The target is a DUF2442 domain-containing protein from unclassified Spirochaetota.

Target sequence: MLKIKDIKWVNGYKIKVLFDGNNEKICDLSDFLEKGDFVELKDISLFKQFRNTGLSIEWPNELDLSSDTLFYIGN

Starting nanobody, numbered sequentially along the chain: QVQLQESGGGLVQPGGSLRLSCAASGFTISNSELRWYRQAPGEEREFVAFINGLFGIINYADSVKGRFTISRDNGKNTLYLQMNSLKPEDTAVYFCVARLGRGGYSWGQGTQVTVSS

A model of the two together, with the target as the first chain:
């Protein structure tokens, strides 16, 4: 699984993810916030409280996305 | 309590097909991130296939791309791996794996696939 070196908020529901090997991707999570419990992250202040676990992004409400998911959706 | 039970393994000739099943309980696979891994004797576990059920994202190891298909039946809460054009190098124990969040993973017990003449 890809290691995440850093995650930065860009704007709206976009994050910039730096993977091992200097791979950098912009992930737009807008469409993901229409599904399941992820609708809770439409609250932008909650969305911005993410943390990098090294192999995932996590939010205080216990939602997360794996590094592989971020890699496959990123541009 | 999360449980994963694989089935559908067996002995098959080269070029044959098998469909593996992974019955899940204790969580709903429709919103889950699931994987197939395999392990041949004396080797490390190898990634085979990935599905993110909530977002519909699918990916495969290069060695199986075009031959294997990951899918699910949400009504049966069951993950599948359709394996076509099987080769001797596909011989391994196949594991169903569920990501539980926060880096936690649950593994099934595995099902043996043997591809031999």
């Amino acid at each position: 699984m890809l290691k995440i070196k850093d995650i930065k908020w860009v704007n709206g529901y976009k994050i910039k993810v730096l993977f091992d090997g200097n791979n950098e991707k912009i992930c737009d999570l807008s469409d993901f916030l229409e599904k399941g419990d992820f609708v809770e992250l439409k609250d932008i202040s909650l969305f911005k409280q993410f943390r990098n676990t090294g192999l995932s992004i996590e939010w205080p409400n216990e939602l997360d996305l794996s590094s592989d998911t971020l890699f496959y959706i990123g541009n | 309590q999360v449980q994963l039970q694989e089935s559908g393994g067996g002995l098959v000739q080269p070029g044959g097909s098998l469909r593996l099943s992974c019955a899940a309980s204790g969580f709903t696979i429709s919103n889950s991130e699931l994987r197939w891994y395999r392990q041949a004797p004396g080797e490390e576990r190898e990634f085979v296939a990935f599905i993110n059920g909530l977002f519909g994202i699918i990916n495969y190891a290069d060695s199986v791309k075009g031959r294997f298909t990951i899918s699910r039946d949400n009504g049966k809460n069951t993950l599948y791996l359709q394996m076509n054009s099987l080769k001797p190098e596909d011989t391994a124990v196949y594991f169903c794996v569920a990501r539980l969040g926060r880096g936690g993973y649950s593994w099934g017990q595995g099902t043996q696939v043997t591809v031999s003449s």

All structures and binding changes here are computed predictions, not laboratory measurements.

## R102F

R102, in the nanobody's CDR3, forms a salt bridge with target E62, rests against E58 and makes backbone hydrogen bonds involving E62 and D64. Is predicted binding tighter or looser after R102F?

Neither, really, so the starting design remains the incumbent, the best so far. Phenylalanine lies against all of those residues and keeps the backbone bond to D64. Its packing may make up for the lost salt bridge.

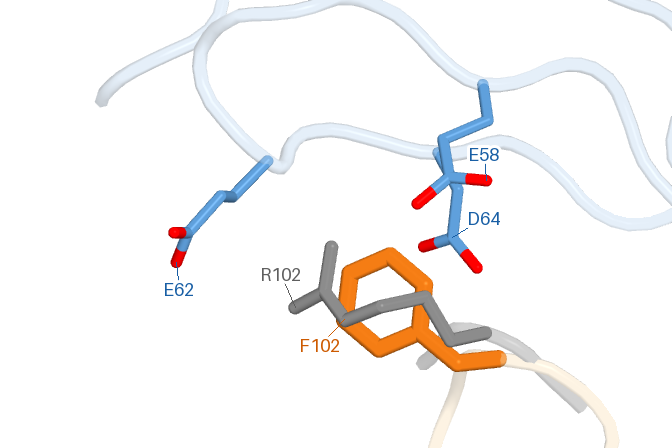
R102F beside target E58, E62 and D64, with the old side chain gray, the new one orange and target residues blue. Each close-up shows one of several predicted models, with close polar atoms joined by dashes; the discussion ignores those that don't recur across predictions.

## I57S

I57, in CDR2, touches I73 on a target helix. Does I57S damage binding?

It does: predicted binding suffers badly, and the mutant has no reliable placement on the target. Serine is probably too small and polar to replace isoleucine's fit against I73.

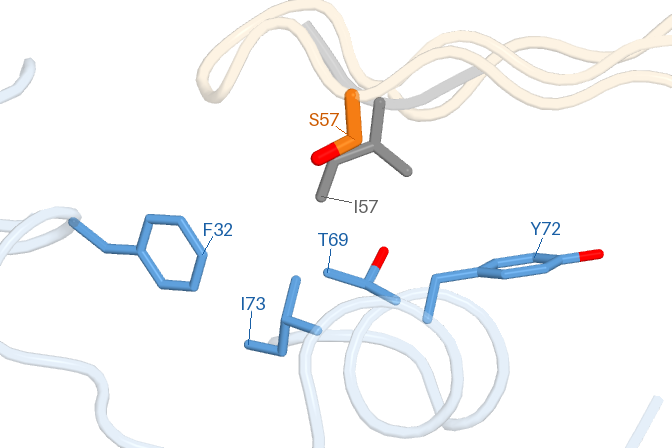
I57S with target F32, T69, Y72 and I73.

## F55Y

F55, also in CDR2, nestles among target F32, K35, F38 and L65. Does the F55Y mutant gain or lose affinity?

It loses a great deal of predicted affinity, and its position becomes uncertain. Tyrosine adds only a hydroxyl, but this largely hydrophobic pocket may offer it neither room nor a hydrogen-bond partner.

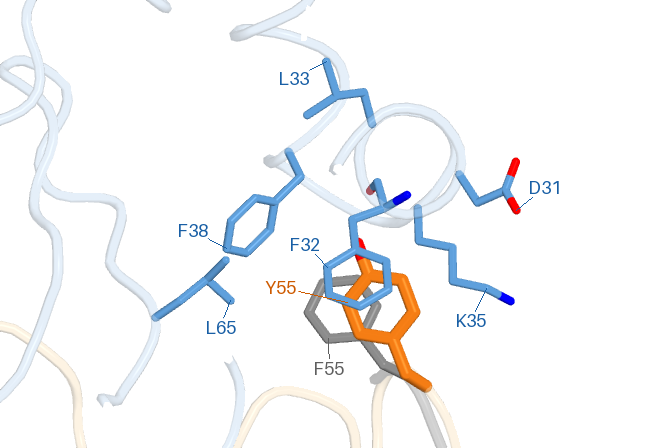
F55Y laid onto the earlier design's pose, with target F32, K35, F38 and L65.

## N59Y

N59 of CDR2 leans on target Y72. Tighter or looser after N59Y?

Predicted binding is about the same, and the incumbent stays. The tyrosine packs against Y72 and hydrogen-bonds to its backbone, and binder F47 also reaches Y72. However, binder N52 loses its bond to target T69, L54 its contact with F38, and R102 its backbone bond to D64. Gains and losses seem to cancel.

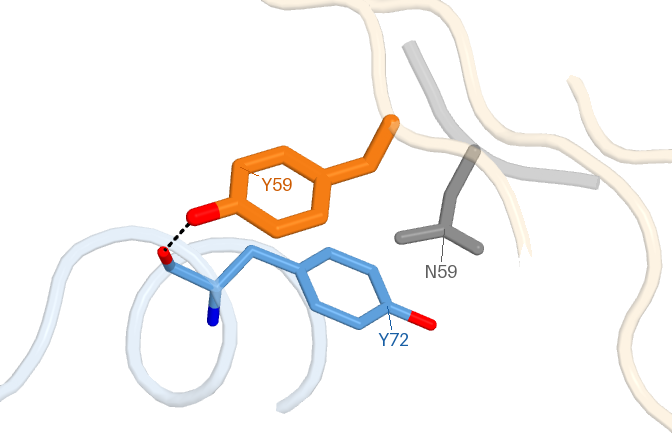
N59Y next to target Y72.

## I57S+N59D

Binder I57 and N59 touch the neighboring target residues I73 and Y72, respectively. Does I57S+N59D harm binding?

Yes, predicted binding falls sharply, with no dependable pose. I57S does as much alone, so this shows only that aspartate at 59 does not rescue it.

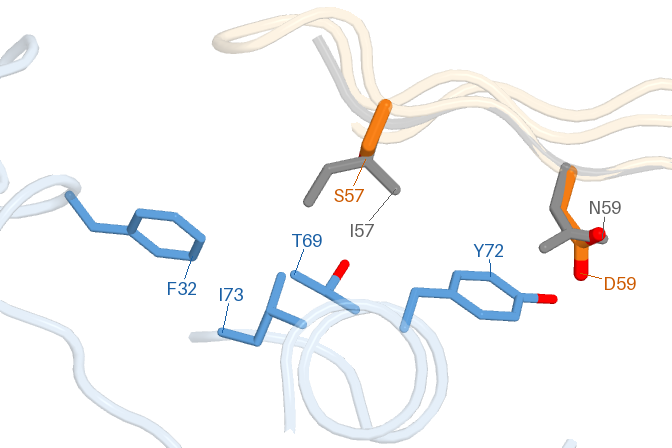
I57S+N59D laid onto the earlier design's pose, with target F32, T69, Y72 and I73.

## I57Q

The incumbent still has I57 against target I73. Does I57Q gain or lose affinity?

It loses predicted affinity, though less drastically than I57S, and again the pose is unresolved. Glutamine may fill more of the space than serine while still matching isoleucine's shape poorly.

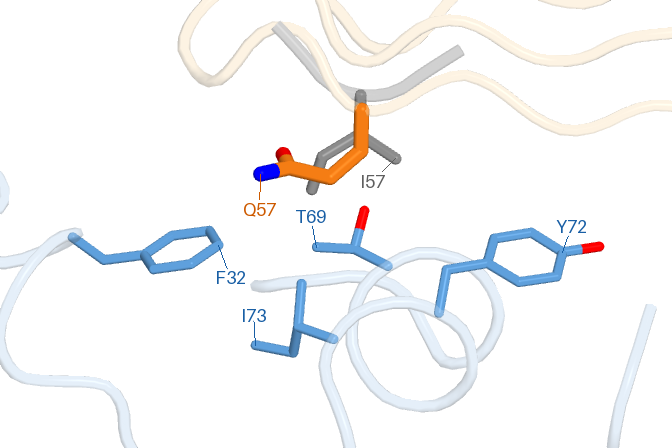
I57Q with target F32, T69, Y72 and I73.

## L54E

L54, in CDR2, lies against target K35 and F38. Is binding tighter or looser after L54E?

Tighter, by prediction, and this mutant becomes the incumbent. E54 gives up leucine's packing but hydrogen-bonds to K35 through its own backbone, while framework F47 meets target Y72. A negative charge may suit the nearby lysine, but no salt bridge appears, so the contacts explain the gain only in part.

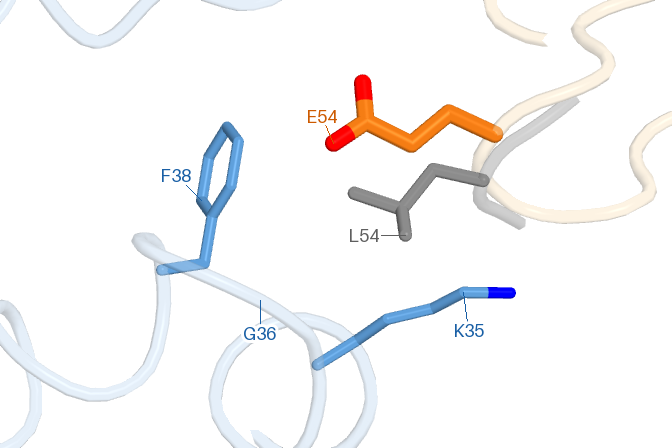
L54E beside target K35, G36 and F38.

## F50W

The ring of F50, in CDR2, sits against target D68 and Y72. Does F50W damage binding?

It does. Predicted binding weakens and no trustworthy pose emerges. Tryptophan's larger ring system may crowd the target helix that carries these residues.

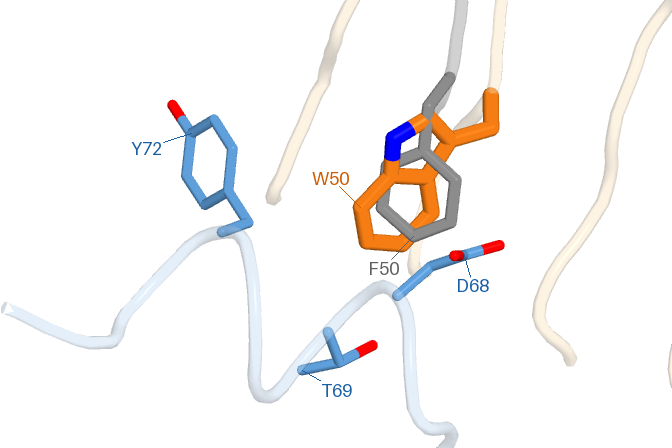
F50W with target D68, T69 and Y72.

## R99H

R99, in CDR3, forms a salt bridge with target D64 and touches S66. Does the R99H mutant gain or lose affinity?

It loses predicted affinity. Histidine still touches S66 and hydrogen-bonds to D64, but binder F50 slips off target Y72. Binder R102 also moves away from the like charge of target R51, evidently without enough benefit. The short ring may cover too little of the D64 strand to replace arginine.

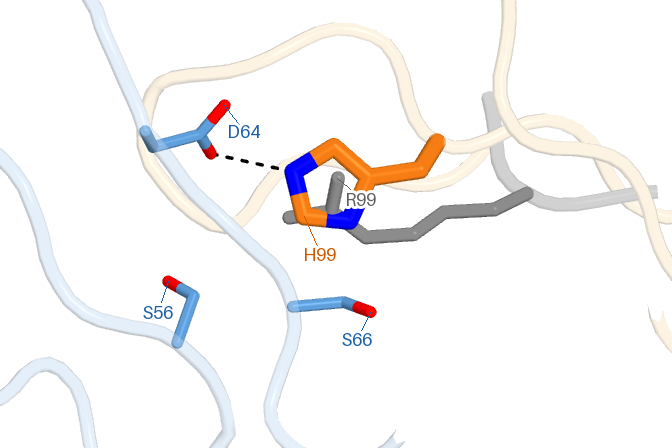
R99H with target S56, D64 and S66.

## I57F

In the L54E incumbent, I57 contacts target F32 as well as I73. Tighter or looser after I57F?

Much looser, as modelled, with no convincing placement. Phenylalanine is hydrophobic too, so the likely trouble is fitting a broad, rigid ring into this space.

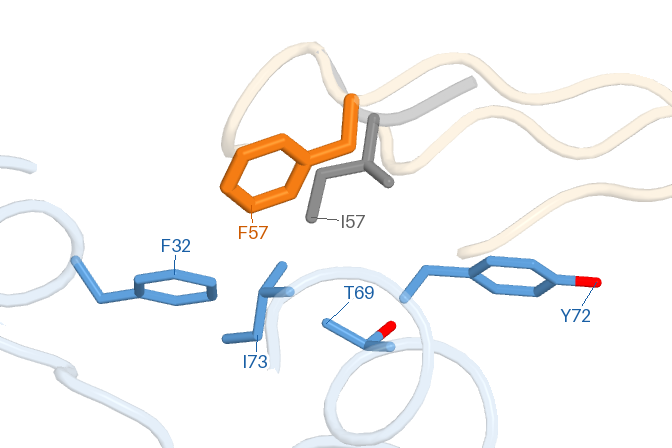
I57F with target F32, T69, Y72 and I73.

## I57V

Valine is one carbon short of the isoleucine that meets target F32 and I73. Does I57V hurt binding?

It does, severely, and the predicted pose is again unreliable. Even this conservative mutation fares worse than glutamine, which suggests that exact reach and shape matter more here than hydrophobicity alone.

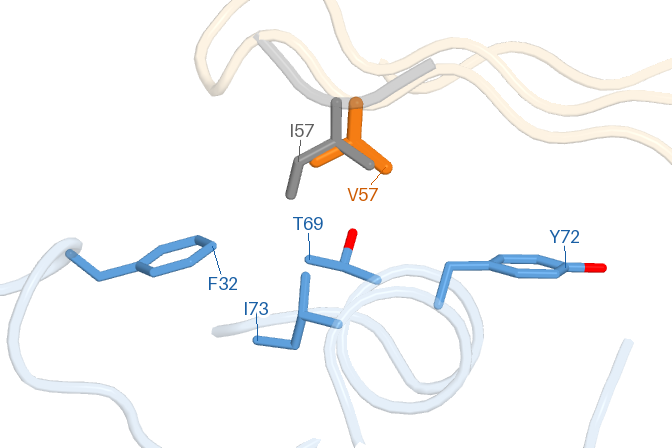
I57V with target F32, T69, Y72 and I73.

## E54Y+I57V

Binder E54 has its backbone bond to target K35, and I57 rests on F32 and I73. Does E54Y+I57V gain or lose affinity?

It loses heavily in predicted affinity and has no settled pose. I57V alone is enough for such a drop, so little can be learned about tyrosine at 54.

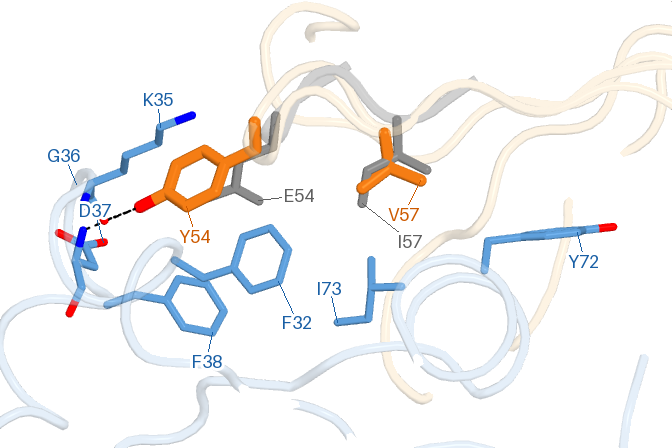
E54Y+I57V with target F32, K35, F38 and I73.

## F55L+Y105W

Binder F55 occupies the target pocket of F32, K35, F38 and L65, while Y105 in CDR3 touches target M1. Tighter or looser after F55L+Y105W?

Far looser, the prediction says, and the complex cannot be placed with confidence. Leucine may underfill a pocket already sensitive to F55Y, but neither mutation is tested alone, so tryptophan could also be responsible.

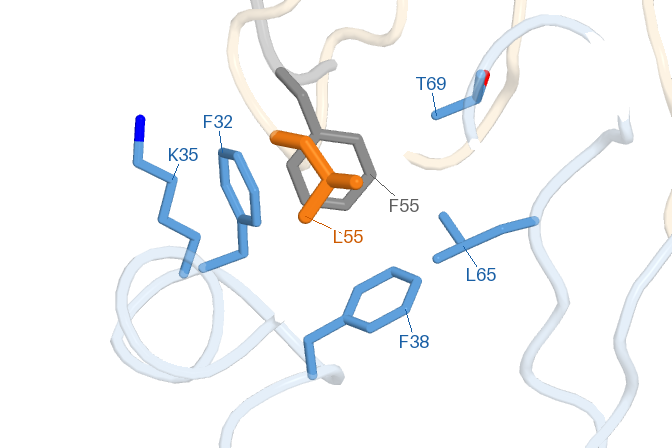
F55L with target F32, K35, F38 and L65.

## R99Y

R99 still holds its salt bridge to target D64 and its contact with S66. Does R99Y damage binding?

It doesn't. Predicted binding improves, and the incumbent now carries L54E+R99Y. Tyrosine hydrogen-bonds to D64 and packs against both D64 and S66, although binder R102 loses a salt bridge with target E58. Histidine also hydrogen-bonds here, so the advantage probably comes from the larger ring's extra packing. Positive charge appears dispensable.

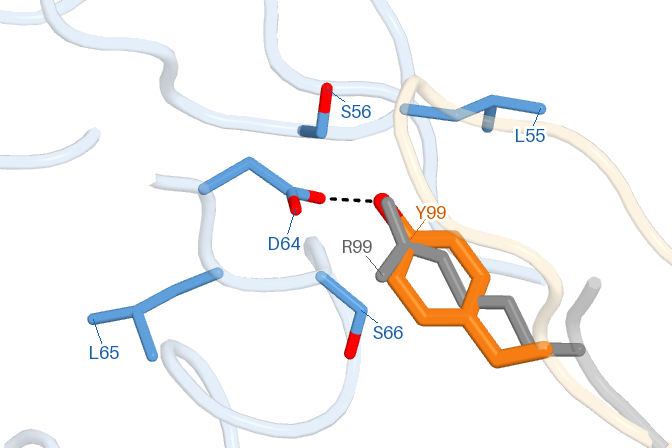
R99Y with target L55, S56, D64, L65 and S66.

## E54Y+R102F

In this incumbent, E54 only grazes target K35 and F38, while R102 touches E58 and keeps its backbone bond to D64. Does E54Y+R102F gain or lose affinity?

It gains predicted affinity and takes over as the incumbent. Y54 packs against K35 and F38 and hydrogen-bonds to the K35 backbone. F102 spreads across E58, E62 and D64, retaining the backbone bond. These additions seem to outweigh binder F55 losing K35 and binder E33 nearing the like-charged target D68. R102F alone was neutral, which hints at Y54, but that was in a different background, so neither mutation can take sole credit.

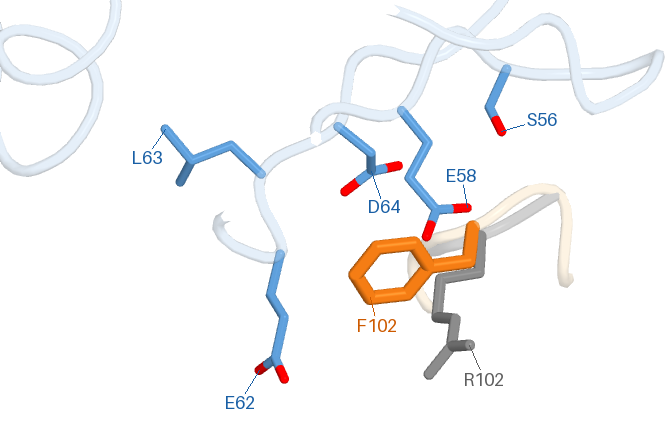
R102F with target E58, E62 and D64.

## Y54E+G103R

Binder Y54 packs against target K35 and F38 and bonds to the K35 backbone, while G103 in CDR3 just brushes target L55, S56 and D64. Tighter or looser after Y54E+G103R?

Much looser, by prediction. E54 makes only glancing contact, and R103 finds no consistent partner. Binder F102 loses target E58, E62 and its backbone bond to D64, and new packing by binder R35, F55 and Y105 does not compensate. Replacing glycine may distort CDR3, though the loss of Y54 may contribute too.

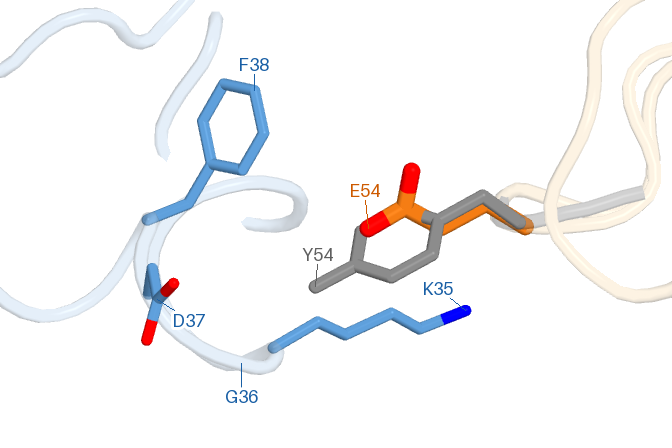
Y54E with target K35, G36, D37 and F38.

## What does this target want from a binder?

The best design carries L54Y+R99Y+R102F relative to the start. Its predicted binding is far better, though the modelled interface is only moderately confident.

Final nanobody: QVQLQESGGGLVQPGGSLRLSCAASGFTISNSELRWYRQAPGEEREFVAFINGYFGIINYADSVKGRFTISRDNGKNTLYLQMNSLKPEDTAVYFCVAYLGFGGYSWGQGTQVTVSS

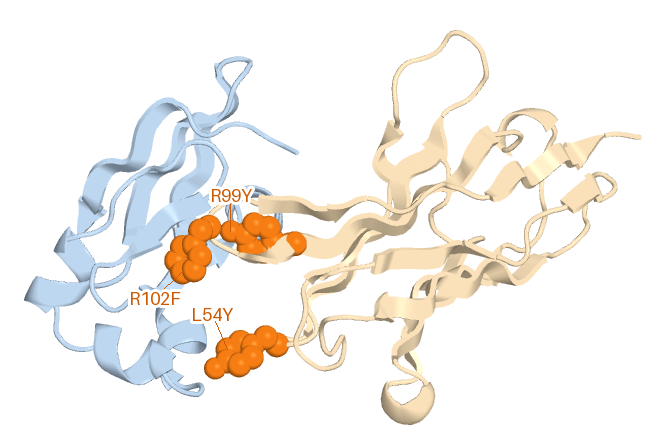
The final complex, with the target pale blue, the binder pale orange and side chains that differ from the start as orange spheres.

The predictions favor a close hydrophobic fit in CDR2: F55 among target F32, F38 and L65, F50 against target D68, T69 and Y72, and isoleucine at 57. Every replacement tried at 57 weakens predicted binding, although I57 shows no clear contact in the final model. Position 59 accepts asparagine or tyrosine.

They also favor aromatic rings at binder 54, 99 and 102. Tyrosine combines packing with a hydrogen bond at both target K35 and D64, and phenylalanine at 102 covers target E58 and E62 while its backbone bonds to D64. This acidic patch does not appear to need arginine at 99 or 102.

Other contacts are never tested by mutation: binder E33 bonds to target S66 and T69, N52 bonds to T69, and R35 pairs with D68. Binder Y37, V97 and W107 join Y105 around target M1.

The predictions argue against tryptophan at 50, tyrosine at 55, any of the tested changes at 57 and histidine at 99. They also warrant caution with F55L, Y105W and G103R, each seen only within an unfavorable pair.